# Mutating a nanobody against Arabidopsis SKP1-like protein 7

A tyrosine on a helix of Arabidopsis SKP1-like protein 7 lies at the heart of this target site, touched by the starting nanobody's framework and by all three of its complementarity-determining loops (CDRs). All structures and binding outcomes here are computed, not measured.

Target sequence: MSTKKIMLKSSDGKMFEIEEETARQCQTIAHMIEAECTDNVIPVSNVTSEILEMVIEYCNKHHVDAANPCSDEDLKKWDKEFMEKDQYTIFHLMNAAYDLHIKSLLALAYQTVADMVNDNKWAFE

Starting binder: QVQLQESGGGLVQAGGSLRLSCAASGNISSYYMMGWYRQAPGKEREFVAAIHNSDDEVYADSVKGRFTISRDNAKNTVYLQMNSLKPEDTAVYYCASDNFLYWGQGTQVTVSS

Structure prediction before any mutation:
Amino acid sequence: MSTKKIMLKSSDGKMFEIEEETARQCQTIAHMIEAECTDNVIPVSNVTSEILEMVIEYCNKHHVDAANPCSDEDLKKWDKEFMEKDQYTIFHLMNAAYDLHIKSLLALAYQTVADMVNDNKWAFE
Amino acid sequence: QVQLQESGGGLVQAGGSLRLSCAASGNISSYYMMGWYRQAPGKEREFVAAIHNSDDEVYADSVKGRFTISRDNAKNTVYLQMNSLKPEDTAVYYCASDNFLYWGQGTQVTVSS
């Protein structure tokens, strides 16, 4: 079956390879692949390489755990640990999830904001 | 300064419906999202739904298929249509704006069994 890799290009020009099979099993990225099915490079114009690495890490983890559905509790624990980041990083990760139409990561980010508000870790104006 | 005012809460029987409104007093056209959070008695605040300036909608798993978020930009108002309400939906519902800098005072929703 497909072992083809696709390329993502960050706003600062860095190229990232991701396996097509992995990306297709992440339901939020599969849409982008279908839209770009004849193209080997997908530009991610508003996401820096640092943030894009985190997005790819999220997608890789969710691909593996989709193959092992009985690990839902472990996936929720992983998600919580993954989101143990400072406010600035969460803000940029949230914007990236929006730009890439990754609704599961967006929902995770919005809940993380609620958690940070509850812990007094989200600064207001 | 943006002020947010929720309305539409109340007491409703399980299986019933309510529509919440969140009116903003300022110009919020530069915000990319507005959303709803809730806090049940003795629990921490949790995300419910958000709507983006692109009209993309995001929902917590616990409310998918039952709640619908919408926005009227001309009125600076966001709505939350809550259907098939359950006692577990009992909470104070808060409206929040972009970057979570502005929160409303909350509106109580009570779902009786």

That tyrosine is target Y110. Residues are numbered sequentially along each chain, not by an antibody scheme. Each mutation is made in the working design, the best one so far.

Design 1. Binder S54, in CDR2, hydrogen-bonds to target Y98. Could S54D cost the binder some of its predicted grip? Result: No, the modelled grip tightens, and S54D joins the working design. D54 only grazes target Y98 and H101, but target K103 gains a salt bridge to binder D56 and a hydrogen bond to the backbone of binder E57. The benefit may be indirect, arising from how the loop settles against that lysine.

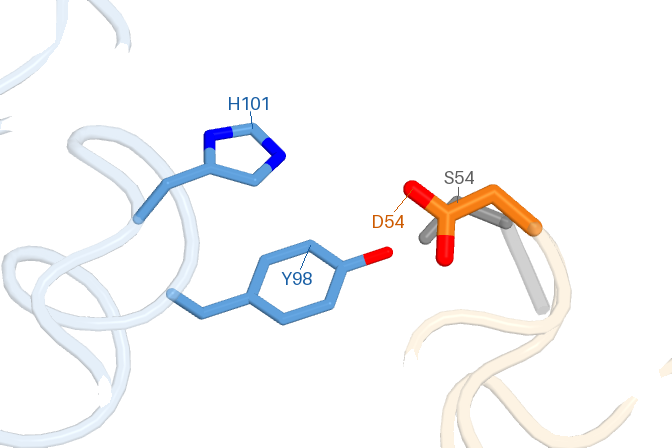
S54D, with the old side chain in gray, the new one in orange, and target Y98 and H101 in blue. In every panel, a dashed line is a polar contact in that particular model; the text counts only contacts that most of the models share.

Design 2. Binder F100, in CDR3, rests against target M94, Y110, V113 and W122. Which is predicted to bind more tightly, F100L or the working design? Result: Neither; they look equivalent, and F100 stays. Leucine keeps the V113 contact and forms a backbone hydrogen bond to W122, while binder H52 gains packing against target Y110. These contacts may offset the missing ring.

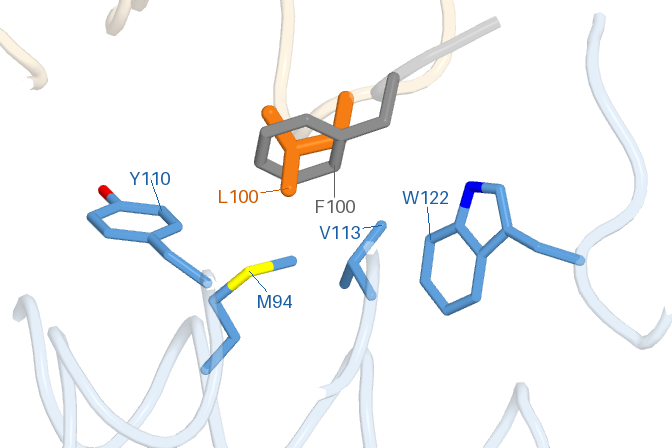
F100L with target M94, Y110, V113 and W122.

Design 3. Binder S30, in CDR1, has no lasting contact with the target. How would S30D change engagement? Result: Predicted engagement is unchanged, and S30 stays. Aspartate finds no partner either, probably because it lies too far from the target.

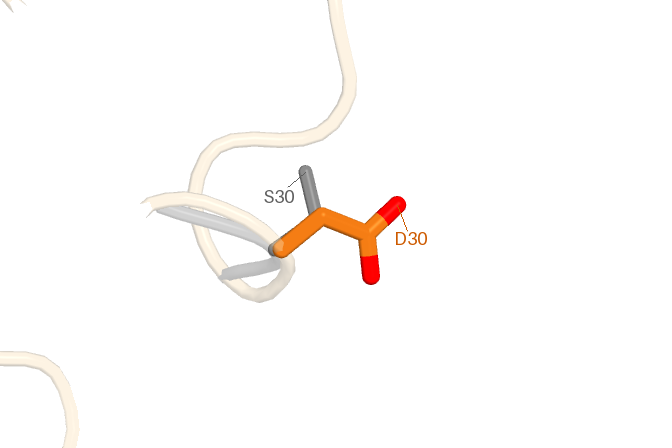
S30D, with no target residue near enough to draw.

Design 4. Binder N99, in CDR3, brushes target F91 and W122. Is N99L at least as good as the working design? Result: Yes, it matches it in predicted binding, but is not carried forward. Leucine lies against target F91 and M94, and binder H52 adds packing with target L106 and Y110. These nonpolar partners suit leucine, so the contacts do not explain the lack of gain.

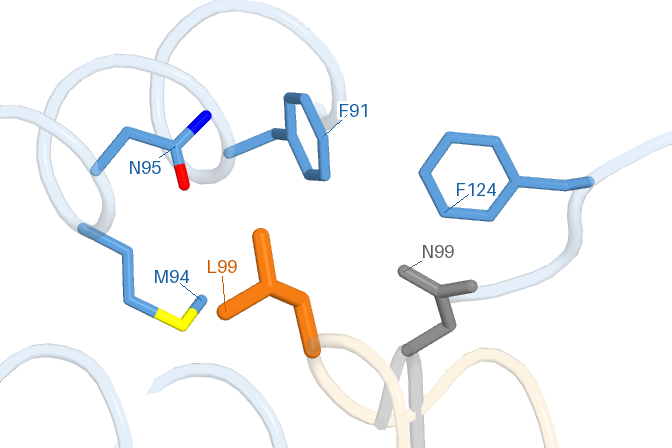
N99L with target F91, M94, N95 and F124.

Design 5. Binder D54 lightly touches target Y98 and H101. Does D54N bring about stronger predicted binding? Result: No, computed binding weakens, and D54 stays. The neutral amide hydrogen-bonds to H101, but target K103 loses its bond to the binder's E57 backbone, and its salt bridge to binder D56 gives way to simple packing. The looser hold on K103 may outweigh the new bond.

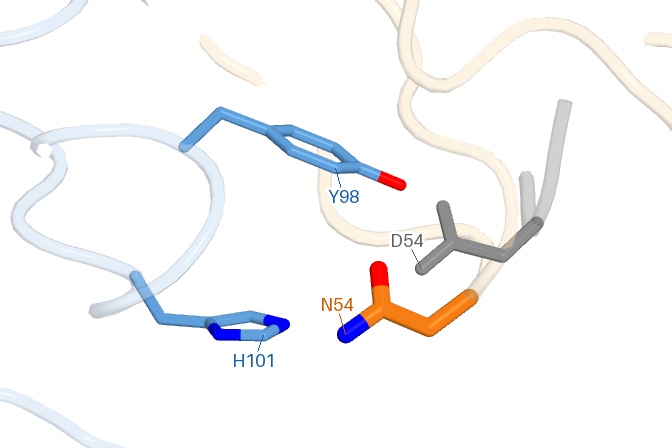
D54N with target Y98 and H101.

Design 6. Binder N53, in CDR2, hydrogen-bonds to target Y98. Is N53R deleterious to predicted binding? Result: Yes, it is computed to be deleterious, and N53 stays. Arginine loses the bond and only skims Y98. Its long, charged side chain probably fits poorly where a short amide reaches the tyrosine.

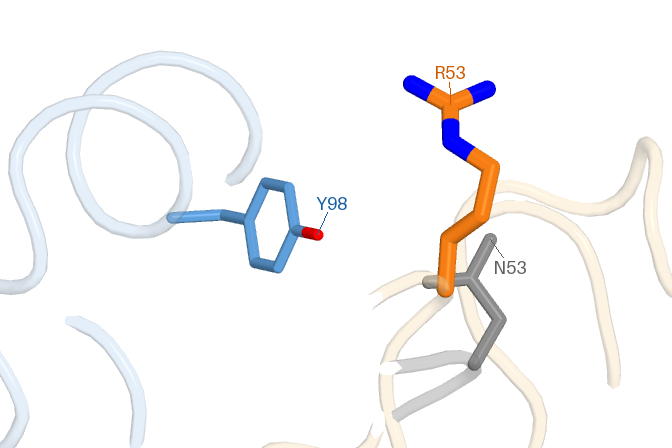
N53R with target Y98.

Design 7. Binder A50, in CDR2, sets its methyl group against target Y110. Could A50W cost the binder some of its predicted grip? Result: Yes, the modelled grip loosens, and A50 stays. The complex cannot be placed reliably, so its contacts are unknown. A plausible inference is that tryptophan is too bulky for the space beside Y110.

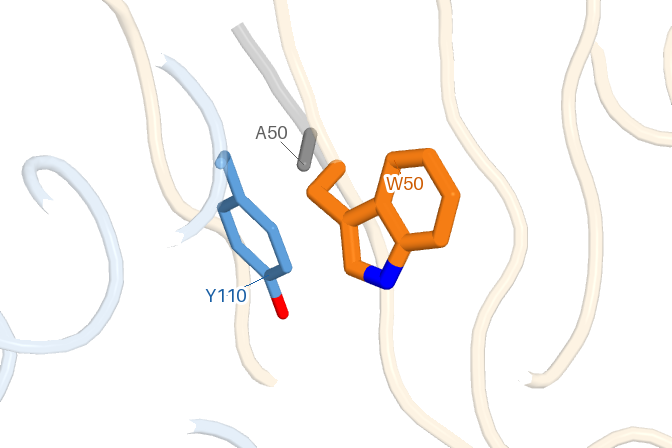
A50W with target Y110.

Design 8. A50I puts a branched aliphatic side chain in place of the same binder alanine, next to target Y110. Which is predicted to bind more tightly, this variant or the working design? Result: Neither; they look alike, and A50 stays. Isoleucine still meets Y110, but binder N53 loses its hydrogen bond to target Y98. Any packing benefit may be cancelled by a disturbance of the loop.

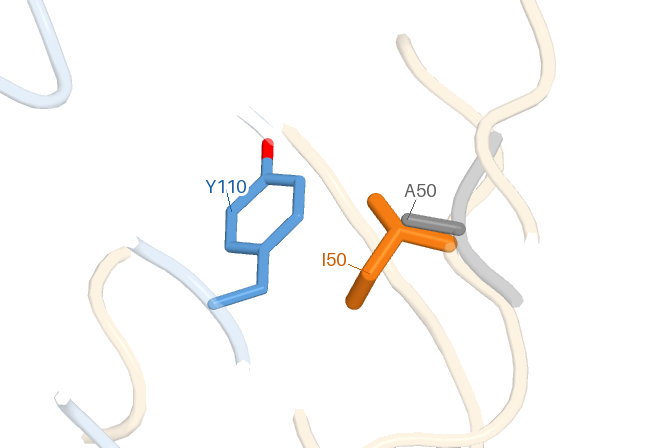
A50I with target Y110.

Design 9. A50V adds two methyl groups to the binder alanine that touches target Y110. How would it change engagement? Result: It strengthens predicted engagement, and A50V joins S54D in the working design. Valine keeps the Y110 contact, although binder L101 parts from target F124. It probably fills the space better than alanine, without the extra length of isoleucine or the bulk of tryptophan.

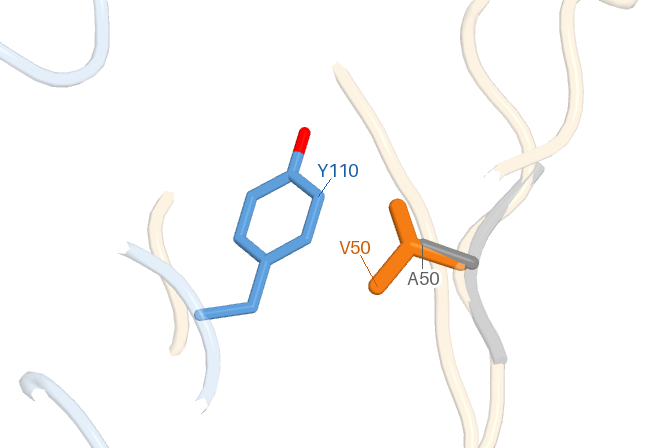
A50V with target Y110.

Design 10. With V50 in place, binder F100 leans on target Y110 and V113. Is F100L at least as good as this working design? Result: Yes, its predicted binding matches, and F100 stays. Leucine again touches V113 and makes a backbone hydrogen bond to target W122. Binder H52 gains packing with target Y110, as does binder L101 with target F124. The ring seems dispensable in both backgrounds.

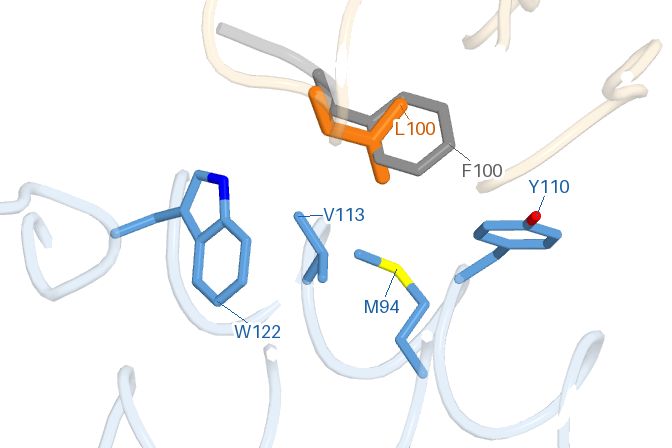
F100L with target M94, Y110, V113 and W122.

Design 11. Binder D54 still makes only glancing contact with target Y98 and H101. Does D54A bring about stronger predicted binding? Result: No; computed binding matches the working design, and D54 stays. Alanine has no steady partner, and binder D56 trades its salt bridge with target K103 for packing and a hydrogen bond with Y98. Neither the charge at 54 nor that bridge appears essential, perhaps because D56 finds another partner and binder E57 keeps its backbone bond.

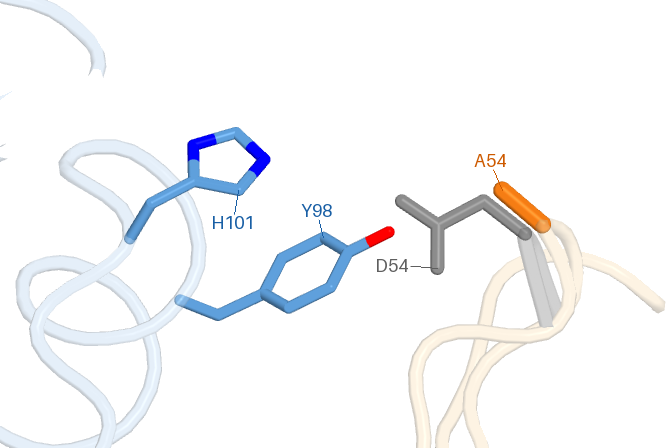
D54A with target Y98 and H101.

Design 12. F100S replaces the binder ring that touches target Y110 and V113 with a small polar group. Is it deleterious to predicted binding? Result: No, it is computed to be neutral, and F100 stays. Serine meets target W122 through packing and a backbone hydrogen bond. Binder Y37 loses its packing with Y110, but binder R45 reaches target V117, and binder D54 and N99 hydrogen-bond to target H101 and N95, respectively. These scattered gains may compensate.

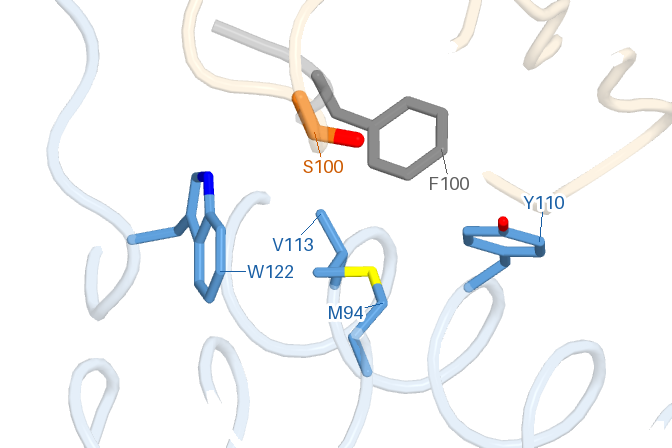
F100S with target M94, Y110, V113 and W122.

Design 13. Binder N99 now rests on target F91 and forms a backbone hydrogen bond to target W122. Could N99D cost the binder some of its predicted grip? Result: No, the modelled grip stays as before, and N99 is retained. Aspartate keeps F91 but loses the bond. New contacts of binder R45 with target V117 and binder Y102 with target E125 may balance that loss.

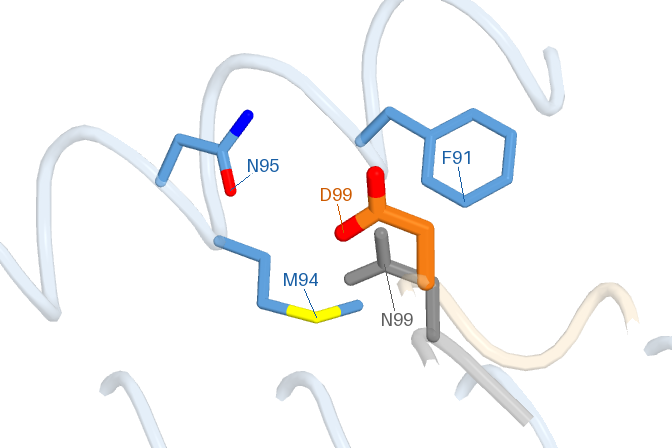
N99D with target F91, M94 and N95.

Design 14. Binder V50 sits against target Y110. Which is predicted to bind more tightly, V50Y or the working design? Result: The working design, by a wide margin, so V50 stays. As with tryptophan, no trustworthy arrangement of the complex emerges. Both findings suggest that there is no room here for a large aromatic side chain.

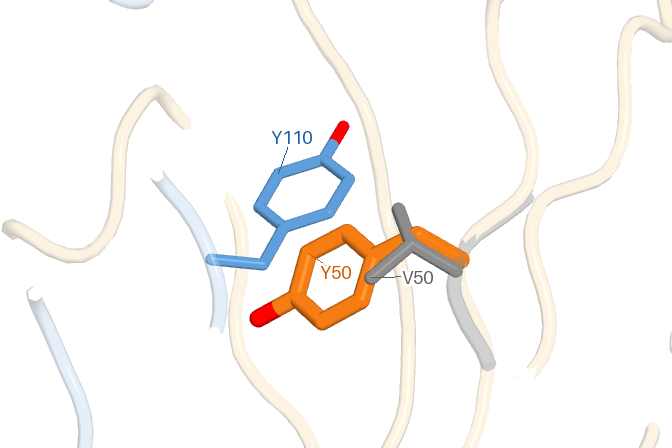
V50Y with target Y110.

Design 15. Binder D56, in CDR2, forms a salt bridge with target K103. How would D56N change engagement? Result: It weakens predicted engagement, and D56 stays. Asparagine merely brushes target Y98, H101 and K103, and binder E57 loses its backbone bond to K103, though binder Y102 gains contact with target E125. Since the side chain's shape hardly changes, the charge probably helps hold this loop against the lysine.

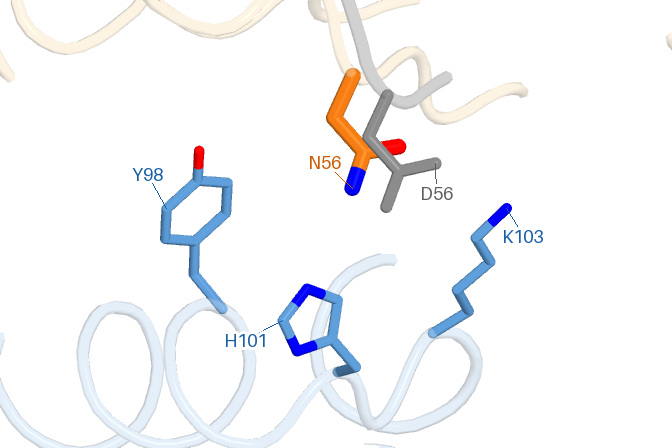
D56N with target Y98, H101 and K103.

Design 16. Binder D98, in CDR3, makes no consistent target contact. Is D98V at least as good as the working design? Result: Yes, and it surpasses it in predicted binding, so D98V is carried forward. Valine nestles against target M94 and Y110. Binder Y32 gains a hydrogen bond to target N95 and binder M33 reaches target N95 and Y98, while binder F100 leaves target Y110 and V113. Replacing a charge beside a nonpolar patch probably lets the surfaces fit more closely.

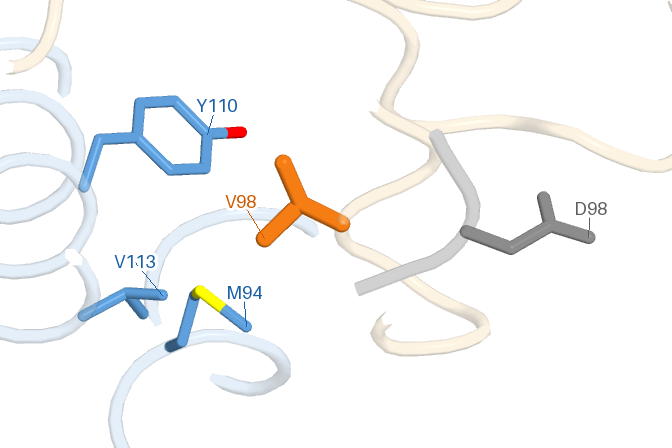
D98V with target M94, Y110 and V113.

Design 17. Binder V58, in CDR2, fits against target L106, A107 and Y110. Does V58W bring about stronger predicted binding? Result: No, computed binding weakens greatly, and V58 stays. Tryptophan touches target K103, L106 and Y110, but binder M33, F47 and H52 lose target N95, A107 and L106, respectively. Binder E44 also comes near the like charge of target D115. The large ring probably shifts the whole interface, outweighing new contacts of binder D54 with target Y98 and binder F100 with target M94.

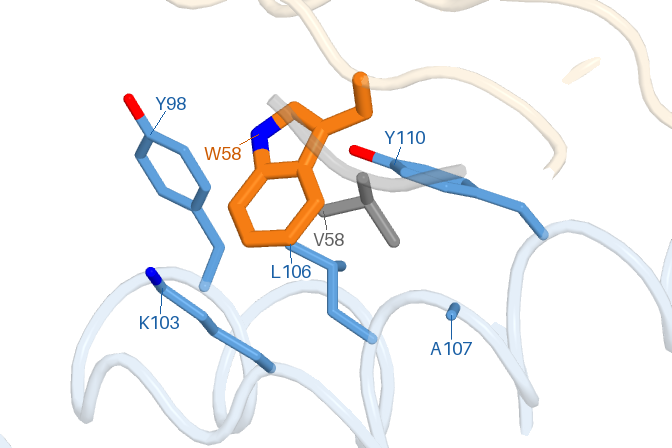
V58W with target Y98, K103, L106, A107 and Y110.

Design 18. V58Q puts a polar amide where the binder's valine meets target L106, A107 and Y110. Is it deleterious to predicted binding? Result: Yes, it is computed to be deleterious, and V58 stays. Glutamine keeps Y110 and hydrogen-bonds to the backbone of target K103, but gives up L106 and A107. Binder F47 also loses A107, and binder Y32 and M33 lose target N95. Binder N99 gains target F91 and N95, and binder L101 forms a backbone bond with target E125, but these apparently cannot replace valine's compact, nonpolar fit.

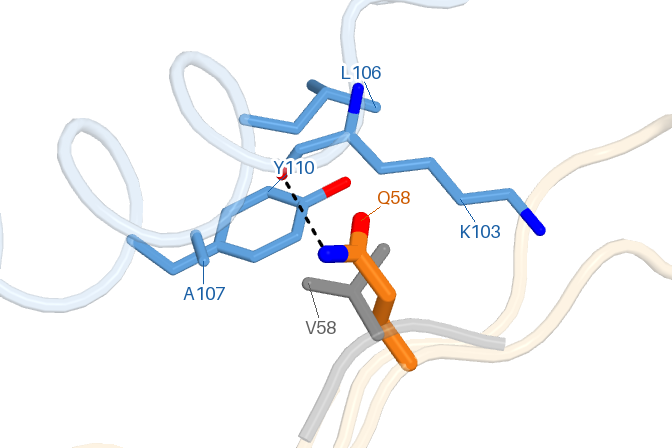
V58Q with target K103, L106, A107 and Y110.

The best design overall is A50V+S54D+D98V. Its predicted binding is far better than that of the starting binder, and its interface is modelled with moderate confidence.

Final binder: QVQLQESGGGLVQAGGSLRLSCAASGNISSYYMMGWYRQAPGKEREFVAVIHNDDDEVYADSVKGRFTISRDNAKNTVYLQMNSLKPEDTAVYYCASVNFLYWGQGTQVTVSS

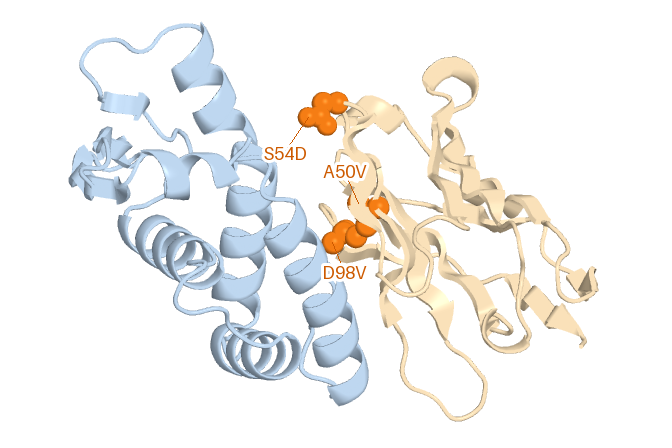
The whole final complex, with the target in pale blue, the binder in pale orange and the side chains of A50V+S54D+D98V as orange spheres.

For this target, the predictions favor compact nonpolar side chains around Y110. Valine suits binder positions 50, 58 and 98, with V58 also covering target L106 and A107, and V98 reaching target M94. Binder M33, Y37, F47 and H52 complete the surround, while binder E44 and R45 hold target N118, and binder W103 covers target V117 and F124. These supporting positions are never mutated, so their preferences are untested.

At the polar edge, the predictions favor keeping CDR2 against target K103, with aspartate at binder 56 and the backbone bond from binder E57 intact. Aspartate or alanine serves at binder 54. Binder positions 30, 99 and 100 tolerate the mutations tried, all made before D98V, but gain nothing from them. In the binder, the predictions argue against large aromatics at 50 or 58, glutamine at 58, arginine at 53, and asparagine at 54 or 56.